The binder covered a patch of an HTH cro/C1-type domain-containing protein where a loop bearing an exposed tryptophan ran into a group of short helices. Aromatic side chains dotted this surface, and charged ones, mostly acidic, lined its edges.

The target sequence was: MTEQFSRWDSAEYLKTEEDMANYLDACMEEAGDDPAFIAKALGTIARARGMTQVARDAGLSRESLYRALSGEGNPEFGTILKVVKALGLKLHAST

The binder, a 79-residue minibinder, started as: NKEYEELMKEFEELRRIVFERLKEKIKEIKKKEDLSEEEKEKLESYEKMVEDFGYEPHEDDNVIRQMLIHLRLVLKKLQ

Backbone model:
């Protein structure tokens, strides 16, 4: 009957751009067709980089960035692309 | 919920494996009498991971999946 919040925040362990790219790739492989899951993954990376700076680079308010990456909305694809660019990531297709 | 139970089984198994590897790395570092600053930072990081990984995950499947993915990435780095 113990209630505990997880102390585990993956953002604390994403230190390099390579870490962040590998994390997103793994999330895309796991459930890349689940927009809530992927939005939350981008949110973890954004927290690792700094929400304020990512919002600034993406041209969004912090509140808009939070909502877009919460997994509870349906952000426009253009917004997602701005976030991906602001995170310093490049998208590639493979089979 | 069968999907939740299967996800939790995978998480617990992988956590145990990662925990064992972290303990091994910690033992290796602690054998050295003169640690570089880089080695001290690694030791502190590994010990923090051991502490963090001991907490129970949320019931949210997506949170558990995210934690599972993180464990896989950590294990890859520890090899």
């Amino acid at each position: 009957m113990t209630e505990q919040f997880s102390r585990w925040d993956s953002a604390e362990y994403l230190k390099t751009e390579e870490d962040m790219a590998n994390y997103l790739d793994a999330c895309m492989e796991e459930a890349g067709d689940d927009p809530a899951f992927i939005a939350k993954a981008l949110g973890t990376i954004a927290r690792a980089r700094g929400m304020t700076q990512v919002a600034r680079d993406a041209g969004l308010s912090r509140e808009s960035l939070y909502r877009a990456l919460s997994g509870e909305g349906n952000p426009e694809f253009g917004t997602i692309l701005k976030v991906v660019k602001a995170l310093g990531l490049k998208l590639h297709a493979s089979t | 919920n069968k999907e939740y139970e299967e996800l939790m089984k995978e998480f617990e198994e992988l956590r145990r494996i990662v925990f064992e590897r972290l303990k091994e790395k910690i033992k290796e570092i602690k054998k050295k009498e003169d640690l570089s600053e880089e080695e001290k930072e690694k030791l502190e990081s590994y010990e923090k991971m051991v502490e963090d990984f001991g907490y129970e995950p949320h019931e949210d499947d997506n949170v558990i999946r995210q934690m599972l993915i993180h464990l896989r990435l950590v294990l890859k780095k520890l090899q």

All the structures here were computed, and every change in binding reflects a model's assessment of the predicted interface, with nothing measured.

At the start, the binder's third helix lay across target Y23, A26, C27 and F37, while its second helix and the following loop met target R7, W8, E12 and Y13. Each variant was made from the best design so far, the parent sequence, and compared with it. All changes were to the binder.

K48->L left predicted affinity about the same. In the second helix, the lysine's salt bridge to target E12 gave way to leucine packing against target Y13, and binder R72 lost its bridge to target E30. Nonpolar contact may have offset the lost charge pairs. The parent sequence stayed.

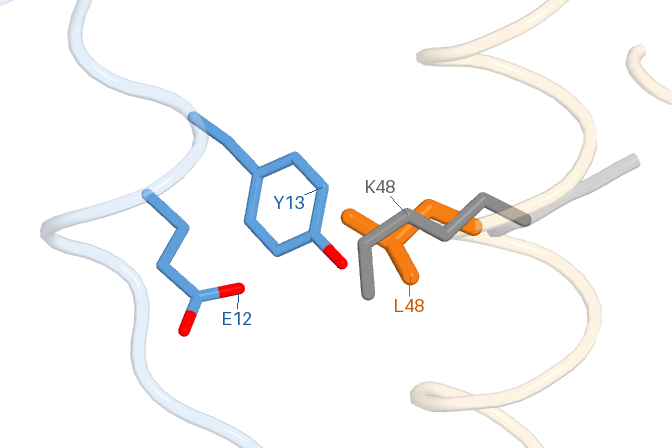
K48->L is shown beside target E12 and Y13, with the old side chain gray, the new one orange and target residues blue. The close-ups each come from a single predicted structure, whose polar contacts are dashed; only those that persist from model to model count as bonds in the text.

N62->D with V63->T, in the third helix, increased predicted affinity. The asparagine had only grazed target F37, whereas the aspartate packed against it and formed a salt bridge with target K40, despite lying near the like charge of target D34. Position 63 had no steady contact either way. The new bridge was a plausible cause, though neither change was tested alone. Both entered the parent sequence.

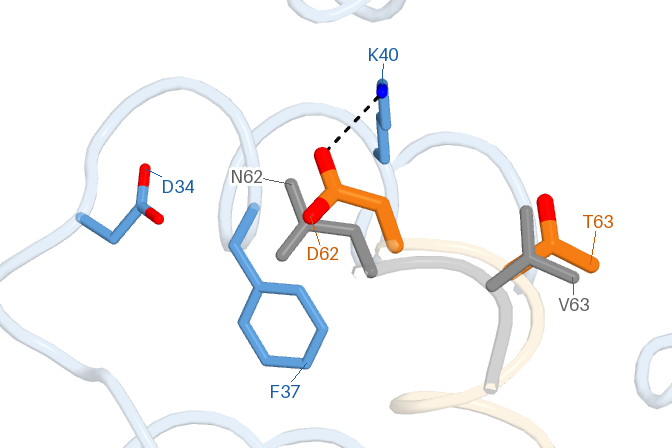
N62->D and V63->T are shown with target D34, F37 and K40.

The combination of D52->V, Y55->H and Q66->L was disfavored by the calculation, and was dropped. In the parent, binder D52 had hydrogen-bonded to target Y13, loop residue Y55 had touched target S6, and Q66 had hydrogen-bonded to target Y23 and T44. Valine and leucine side chains cannot make such bonds, which may have mattered, but the model could not place this variant reliably enough to describe new contacts.

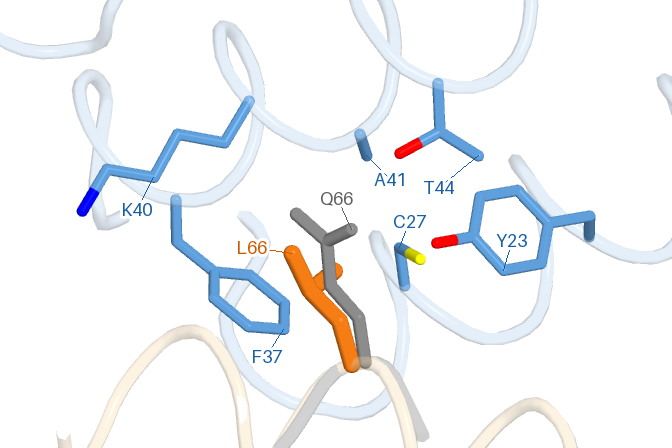
Q66->L is shown among target Y23, C27, F37, K40, A41 and T44.

E10->R, in the first helix, made no appreciable difference to predicted affinity. The glutamate had lacked a steady partner, and the arginine formed a salt bridge with target E30. Binder R72 already paired with that residue, so another positive charge may have added little. The change was set aside.

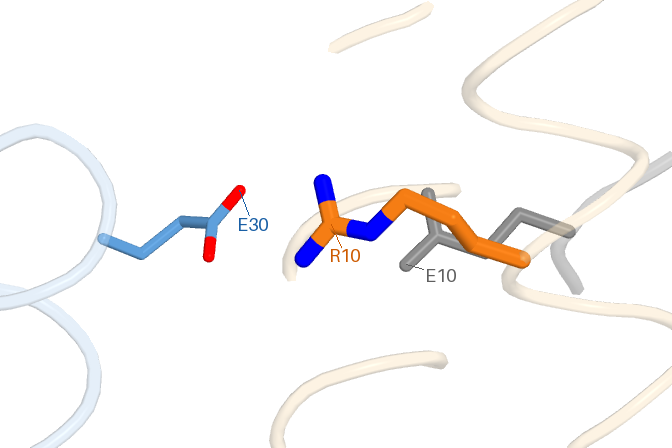
E10->R is shown with target E30.

With M49->I and I69->D, the binder was far less likely to bind, by the model. Binder M49 had rested on target Y13, and I69, in the third helix, had nestled among target A26, C27, E30 and F37. No trustworthy binding position emerged for the variant. Burying a carboxylate on a mostly nonpolar patch beside a glutamate would be costly, although the change at 49 could have contributed. Neither was kept.

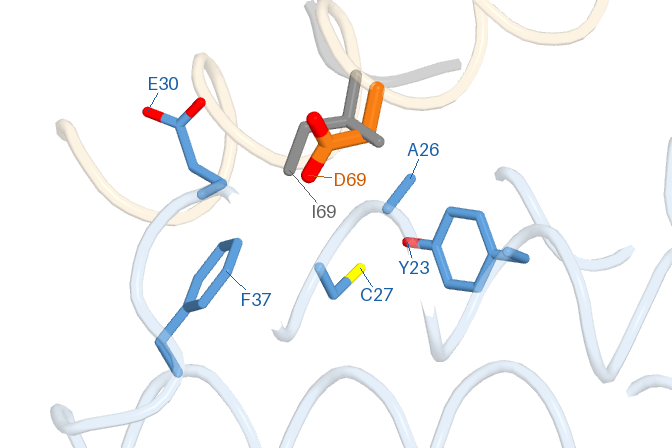
I69->D is shown against target Y23, A26, C27, E30 and F37.

Predicted affinity increased with I29->L, E59->D and Q66->E, and all three were carried forward. Positions 29 and 59 had no steady target contact before or after. At 66, in the third helix, glutamine's hydrogen bonds to target Y23 and T44 were exchanged for a glutamate bond to target S10, whose hydroxyl suited a carboxylate. Around target W8, binder D52 and Y55 gained packing while F11 and L71 lost it. This rearrangement may have helped, but the credit belonged to the group.

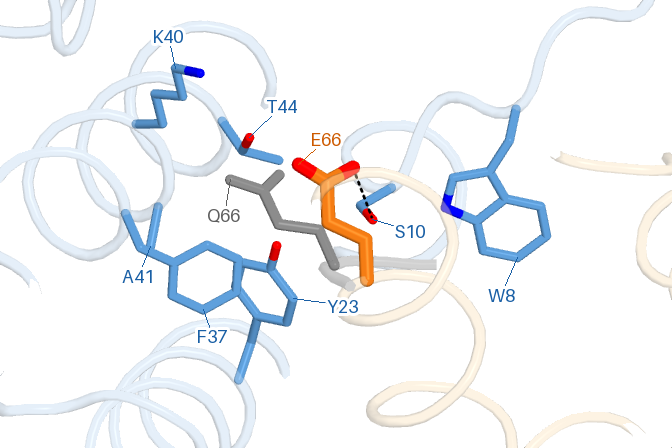
Q66->E is shown with target W8, S10, Y23, F37, K40, A41 and T44.

H70->I was favored by the calculation and joined the parent sequence. In the middle of the third helix, histidine had packed against target W8, S10 and Y23 and hydrogen-bonded to S10. Isoleucine gave up that bond, kept the packing and also reached target Y13. Nearby, binder L73 settled against target Y23, and R65 switched its salt bridge from target D34 to E30. Because this change came alone, it suggested that the aromatic-lined hollow preferred a nonpolar side chain to a polar ring.

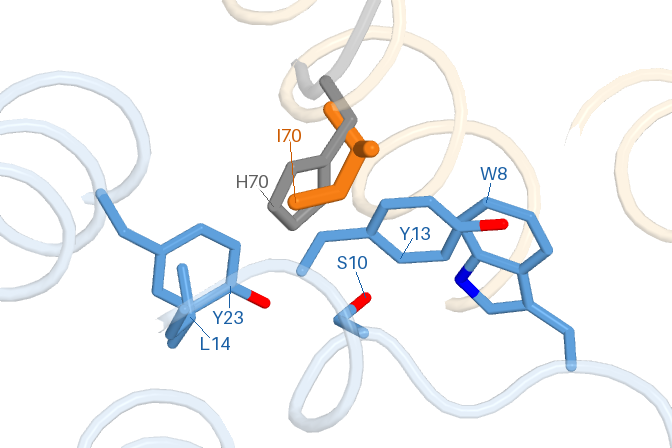
H70->I is shown among target W8, S10, Y13, L14 and Y23.

D62->E together with V74->P decreased predicted affinity. The longer acid at 62 kept the bridge to target K40 and moved clear of target D34, but stopped packing on target F37. Position 74 had no steady contact with either residue, yet a proline there could have distorted the third helix. Either explanation was possible, and the parent sequence was retained.

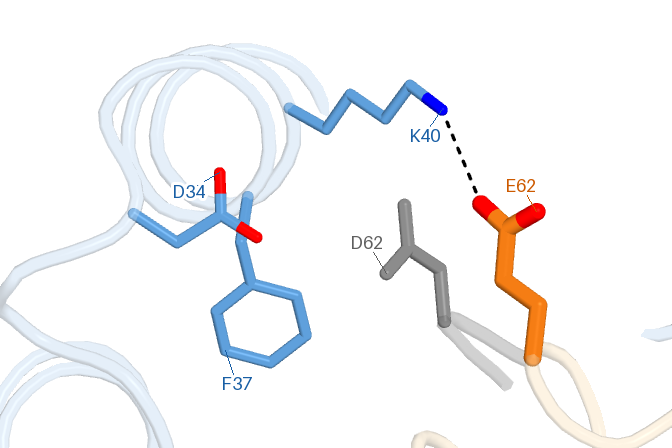
D62->E is shown with target D34, F37 and K40.

A variant carrying F53->L and I69->Q was less likely to bind, by the model, and was discarded. In the second helix, phenylalanine had spanned target W8 and Y13, while the smaller leucine reached only W8. Glutamine at 69 stayed against target Y23, A26, C27 and E30 but lost F37. Each change thus gave up an aromatic partner, which probably weakened the packing.

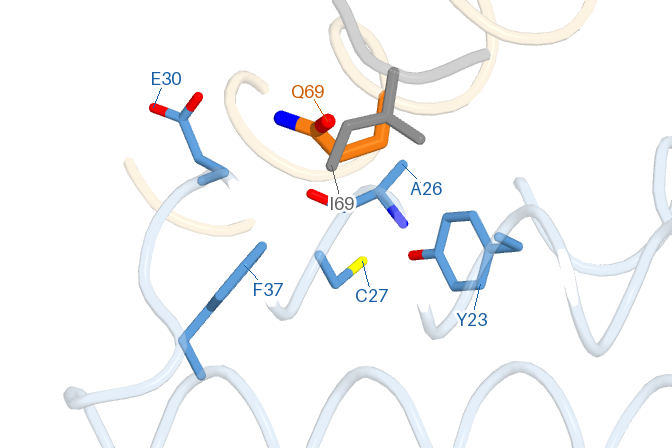
I69->Q is shown against target Y23, A26, C27, E30 and F37.

Predicted affinity decreased sharply with K48->Q, Y55->F and R65->P, and none was adopted. Binder position 48 lost its bridge to target E12. Phenylalanine at 55 merely brushed target S6, where tyrosine had lain on R7 and W8. Proline at 65 still touched target F37 but could not pair with E30, and binder D62 lost its bridge to target K40. Strain from a helical proline may have compounded these losses.

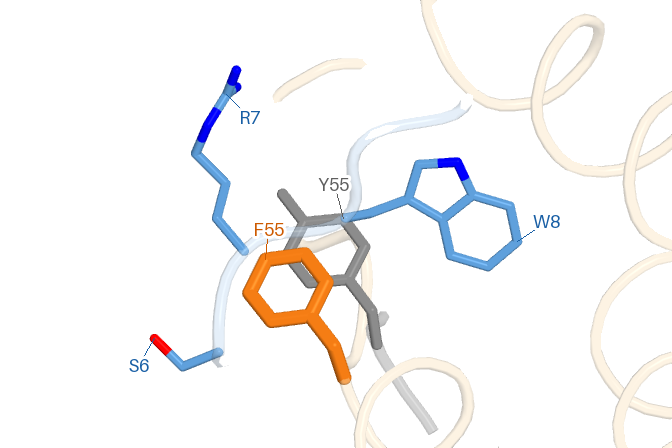
Y55->F is shown beside target S6, R7 and W8.

The calculation was essentially indifferent to L73->V. Late in the third helix, leucine had packed on target Y23, and valine touched both Y23 and N22. This position seemed to accept a smaller nonpolar residue. The bridge from binder D62 to target K40 also disappeared, so that pair was apparently not indispensable. The parent kept its leucine.

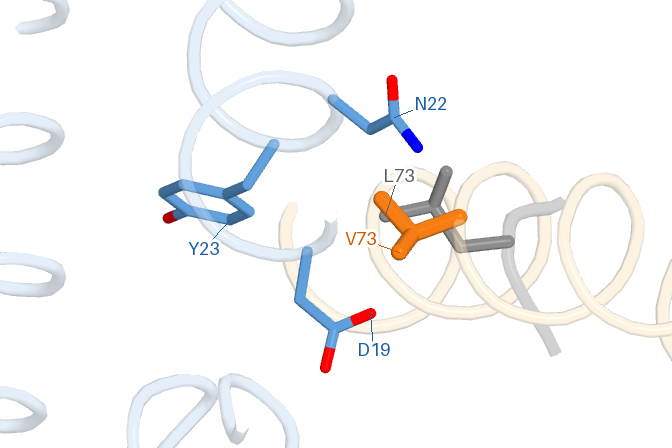
L73->V is shown with target D19, N22 and Y23.

R65->G with K77->Q was disfavored by the calculation and went no further. Glycine abandoned the arginine's packing on target E30 and F37 and its bridge to E30. Near the end of the same helix, the bridge from position 77 to target D19 became a hydrogen bond. Removing positive charges opposite acidic residues may have hurt, as may glycine's tendency to loosen helices.

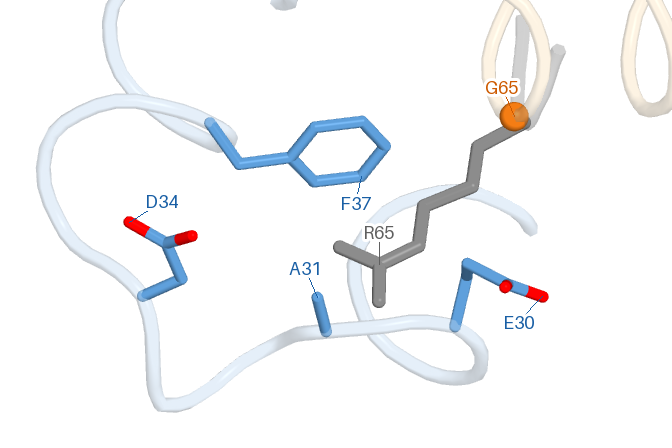
R65->G is shown with target E30, A31, D34 and F37.

Combining F53->V, Y55->I and I69->M decreased predicted affinity, so the parent sequence stood. Valine at 53 held target W8 but lost Y13, and isoleucine at 55 left target R7 and W8 for F5. Methionine at 69, like glutamine earlier, missed target F37. Being nonpolar was perhaps not enough there, although the loss of the binder's aromatic rings could also have explained the result.

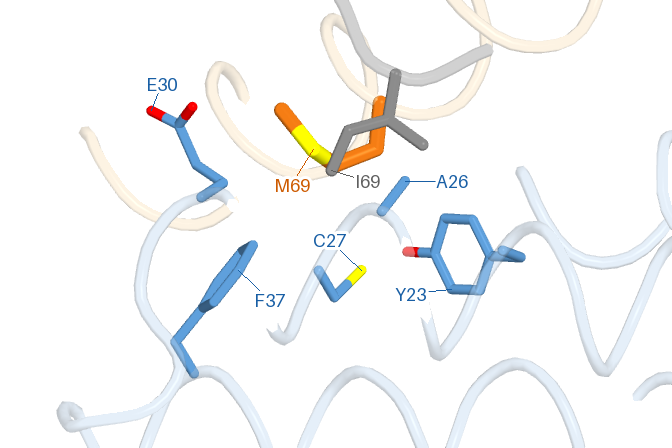
I69->M is shown against target Y23, A26, C27, E30 and F37.

I69->Y with I70->V was strongly disfavored by the calculation and was not kept. Tyrosine touched the same target residues as isoleucine had, while valine at 70 fell short of target Y23, and binder R65 lost hold of target E30. These contacts did not fully explain so large a drop. A bulky ring beside a shortened neighbor may have seated the helix poorly.

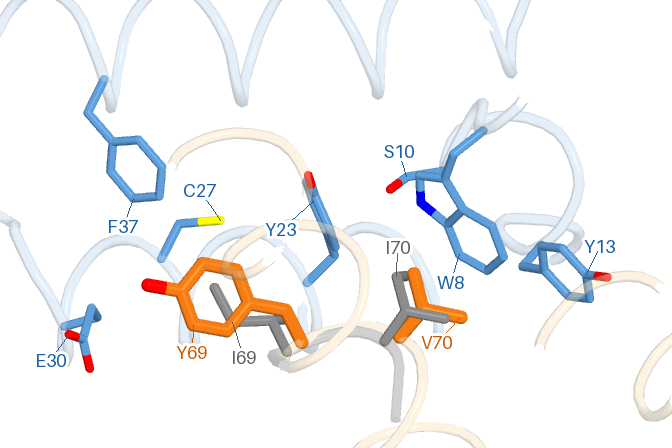
I69->Y and I70->V are shown with target W8, S10, Y13, Y23, C27, E30 and F37.

Predicted affinity held roughly steady with I70->L and R72->K. Leucine at 70 met target W8, S10, Y13 and Y23, just as isoleucine had, and lysine at 72 preserved the bridge to target E30. Matching the size at one position and the charge at the other appeared sufficient. The parent sequence was unchanged.

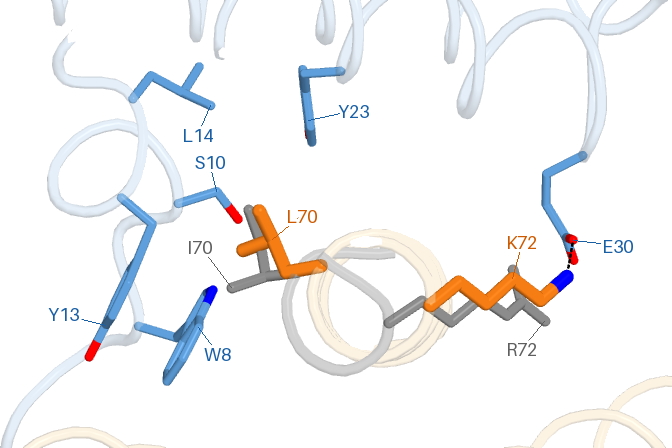
I70->L and R72->K are shown with target W8, S10, Y13, L14, Y23 and E30.

E10->R paired with R72->N made the binder more likely to bind, by the model, and both were adopted. Arginine at 10 again bridged to target E30, which the glutamate had not contacted, while asparagine at 72 gave up the bridge to that same residue. E10->R alone had been neutral in an earlier parent. Target E30 may have been better served from the first helix once R72 no longer competed, but R72->N was never tested alone.

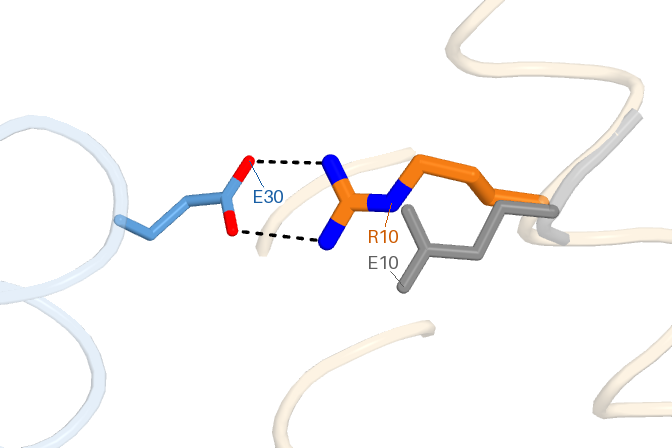
E10->R is shown next to target E30.

M67->K, in the third helix, had little effect on predicted affinity. Lysine packed on target W8 as methionine had, presumably through its hydrocarbon stem, and added a hydrogen bond to the W8 backbone. However, binder Y55 and T63 lost contact with W8, and E66 lost its bond to target S10. Gains and losses seemed to cancel, and the methionine remained.

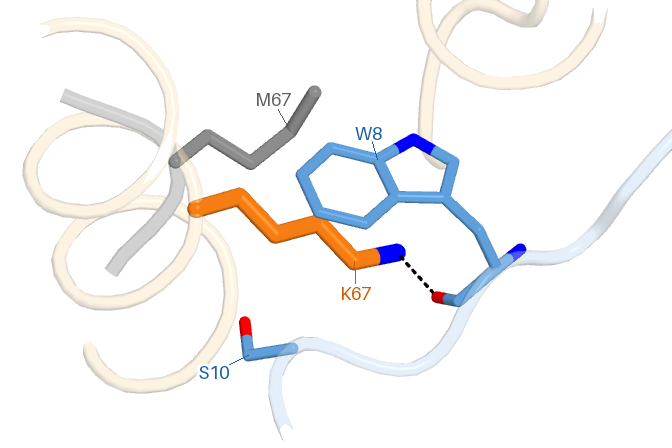
M67->K is shown with target W8 and S10.

With E20->P and M67->K together, predicted affinity decreased. Position 20 had no steady target contact before or after. Lysine at 67 still packed on target W8, without the backbone bond, and binder Y55 came away from target R7 and W8. Since M67->K alone had been neutral in this parent, the proline was the likelier cause, perhaps by disrupting the first helix. The variant was dropped.

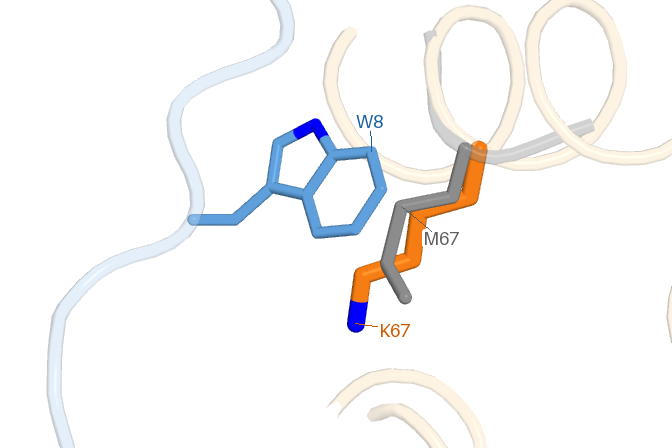
M67->K is shown beside target W8.

The best design overall therefore carried E10->R, I29->L, E59->D, N62->D, V63->T, Q66->E, H70->I and R72->N. Its predicted affinity was far higher than that of the starting design, and its interface was modelled with confidence.

Its sequence was: NKEYEELMKRFEELRRIVFERLKEKIKELKKKEDLSEEEKEKLESYEKMVEDFGYEPHDDDDTIREMLIILNLVLKKLQ

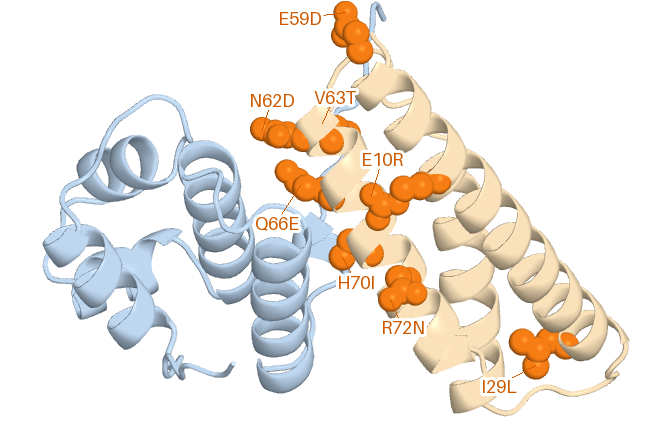
The whole final complex is shown with the target pale blue, the binder pale orange and the side chains that differ from the start as orange spheres.

For this target, the predictions favored a binder with a nonpolar center on its third helix. That meant isoleucine at 69 against target Y23, A26, C27 and F37, and isoleucine or leucine at 70 among target W8, Y13 and Y23, with leucine or valine at 73. The best design also surrounded target W8 with F53, Y55, T63 and M67, and every variant that replaced either of those aromatic residues fared worse, though always alongside other changes.

Around that center, the favored arrangement placed acids at binder 62 and 66, facing target K40 and S10, and positive residues at 10, 65 and 77, facing target E30, D34 and D19. An extra salt bridge or hydrogen bond did not by itself raise predicted affinity. The features to avoid, judging from variants with several changes each, were prolines or glycine within helices, smaller side chains at 53, and charged, polar, flexible or bulky replacements for the isoleucine at 69.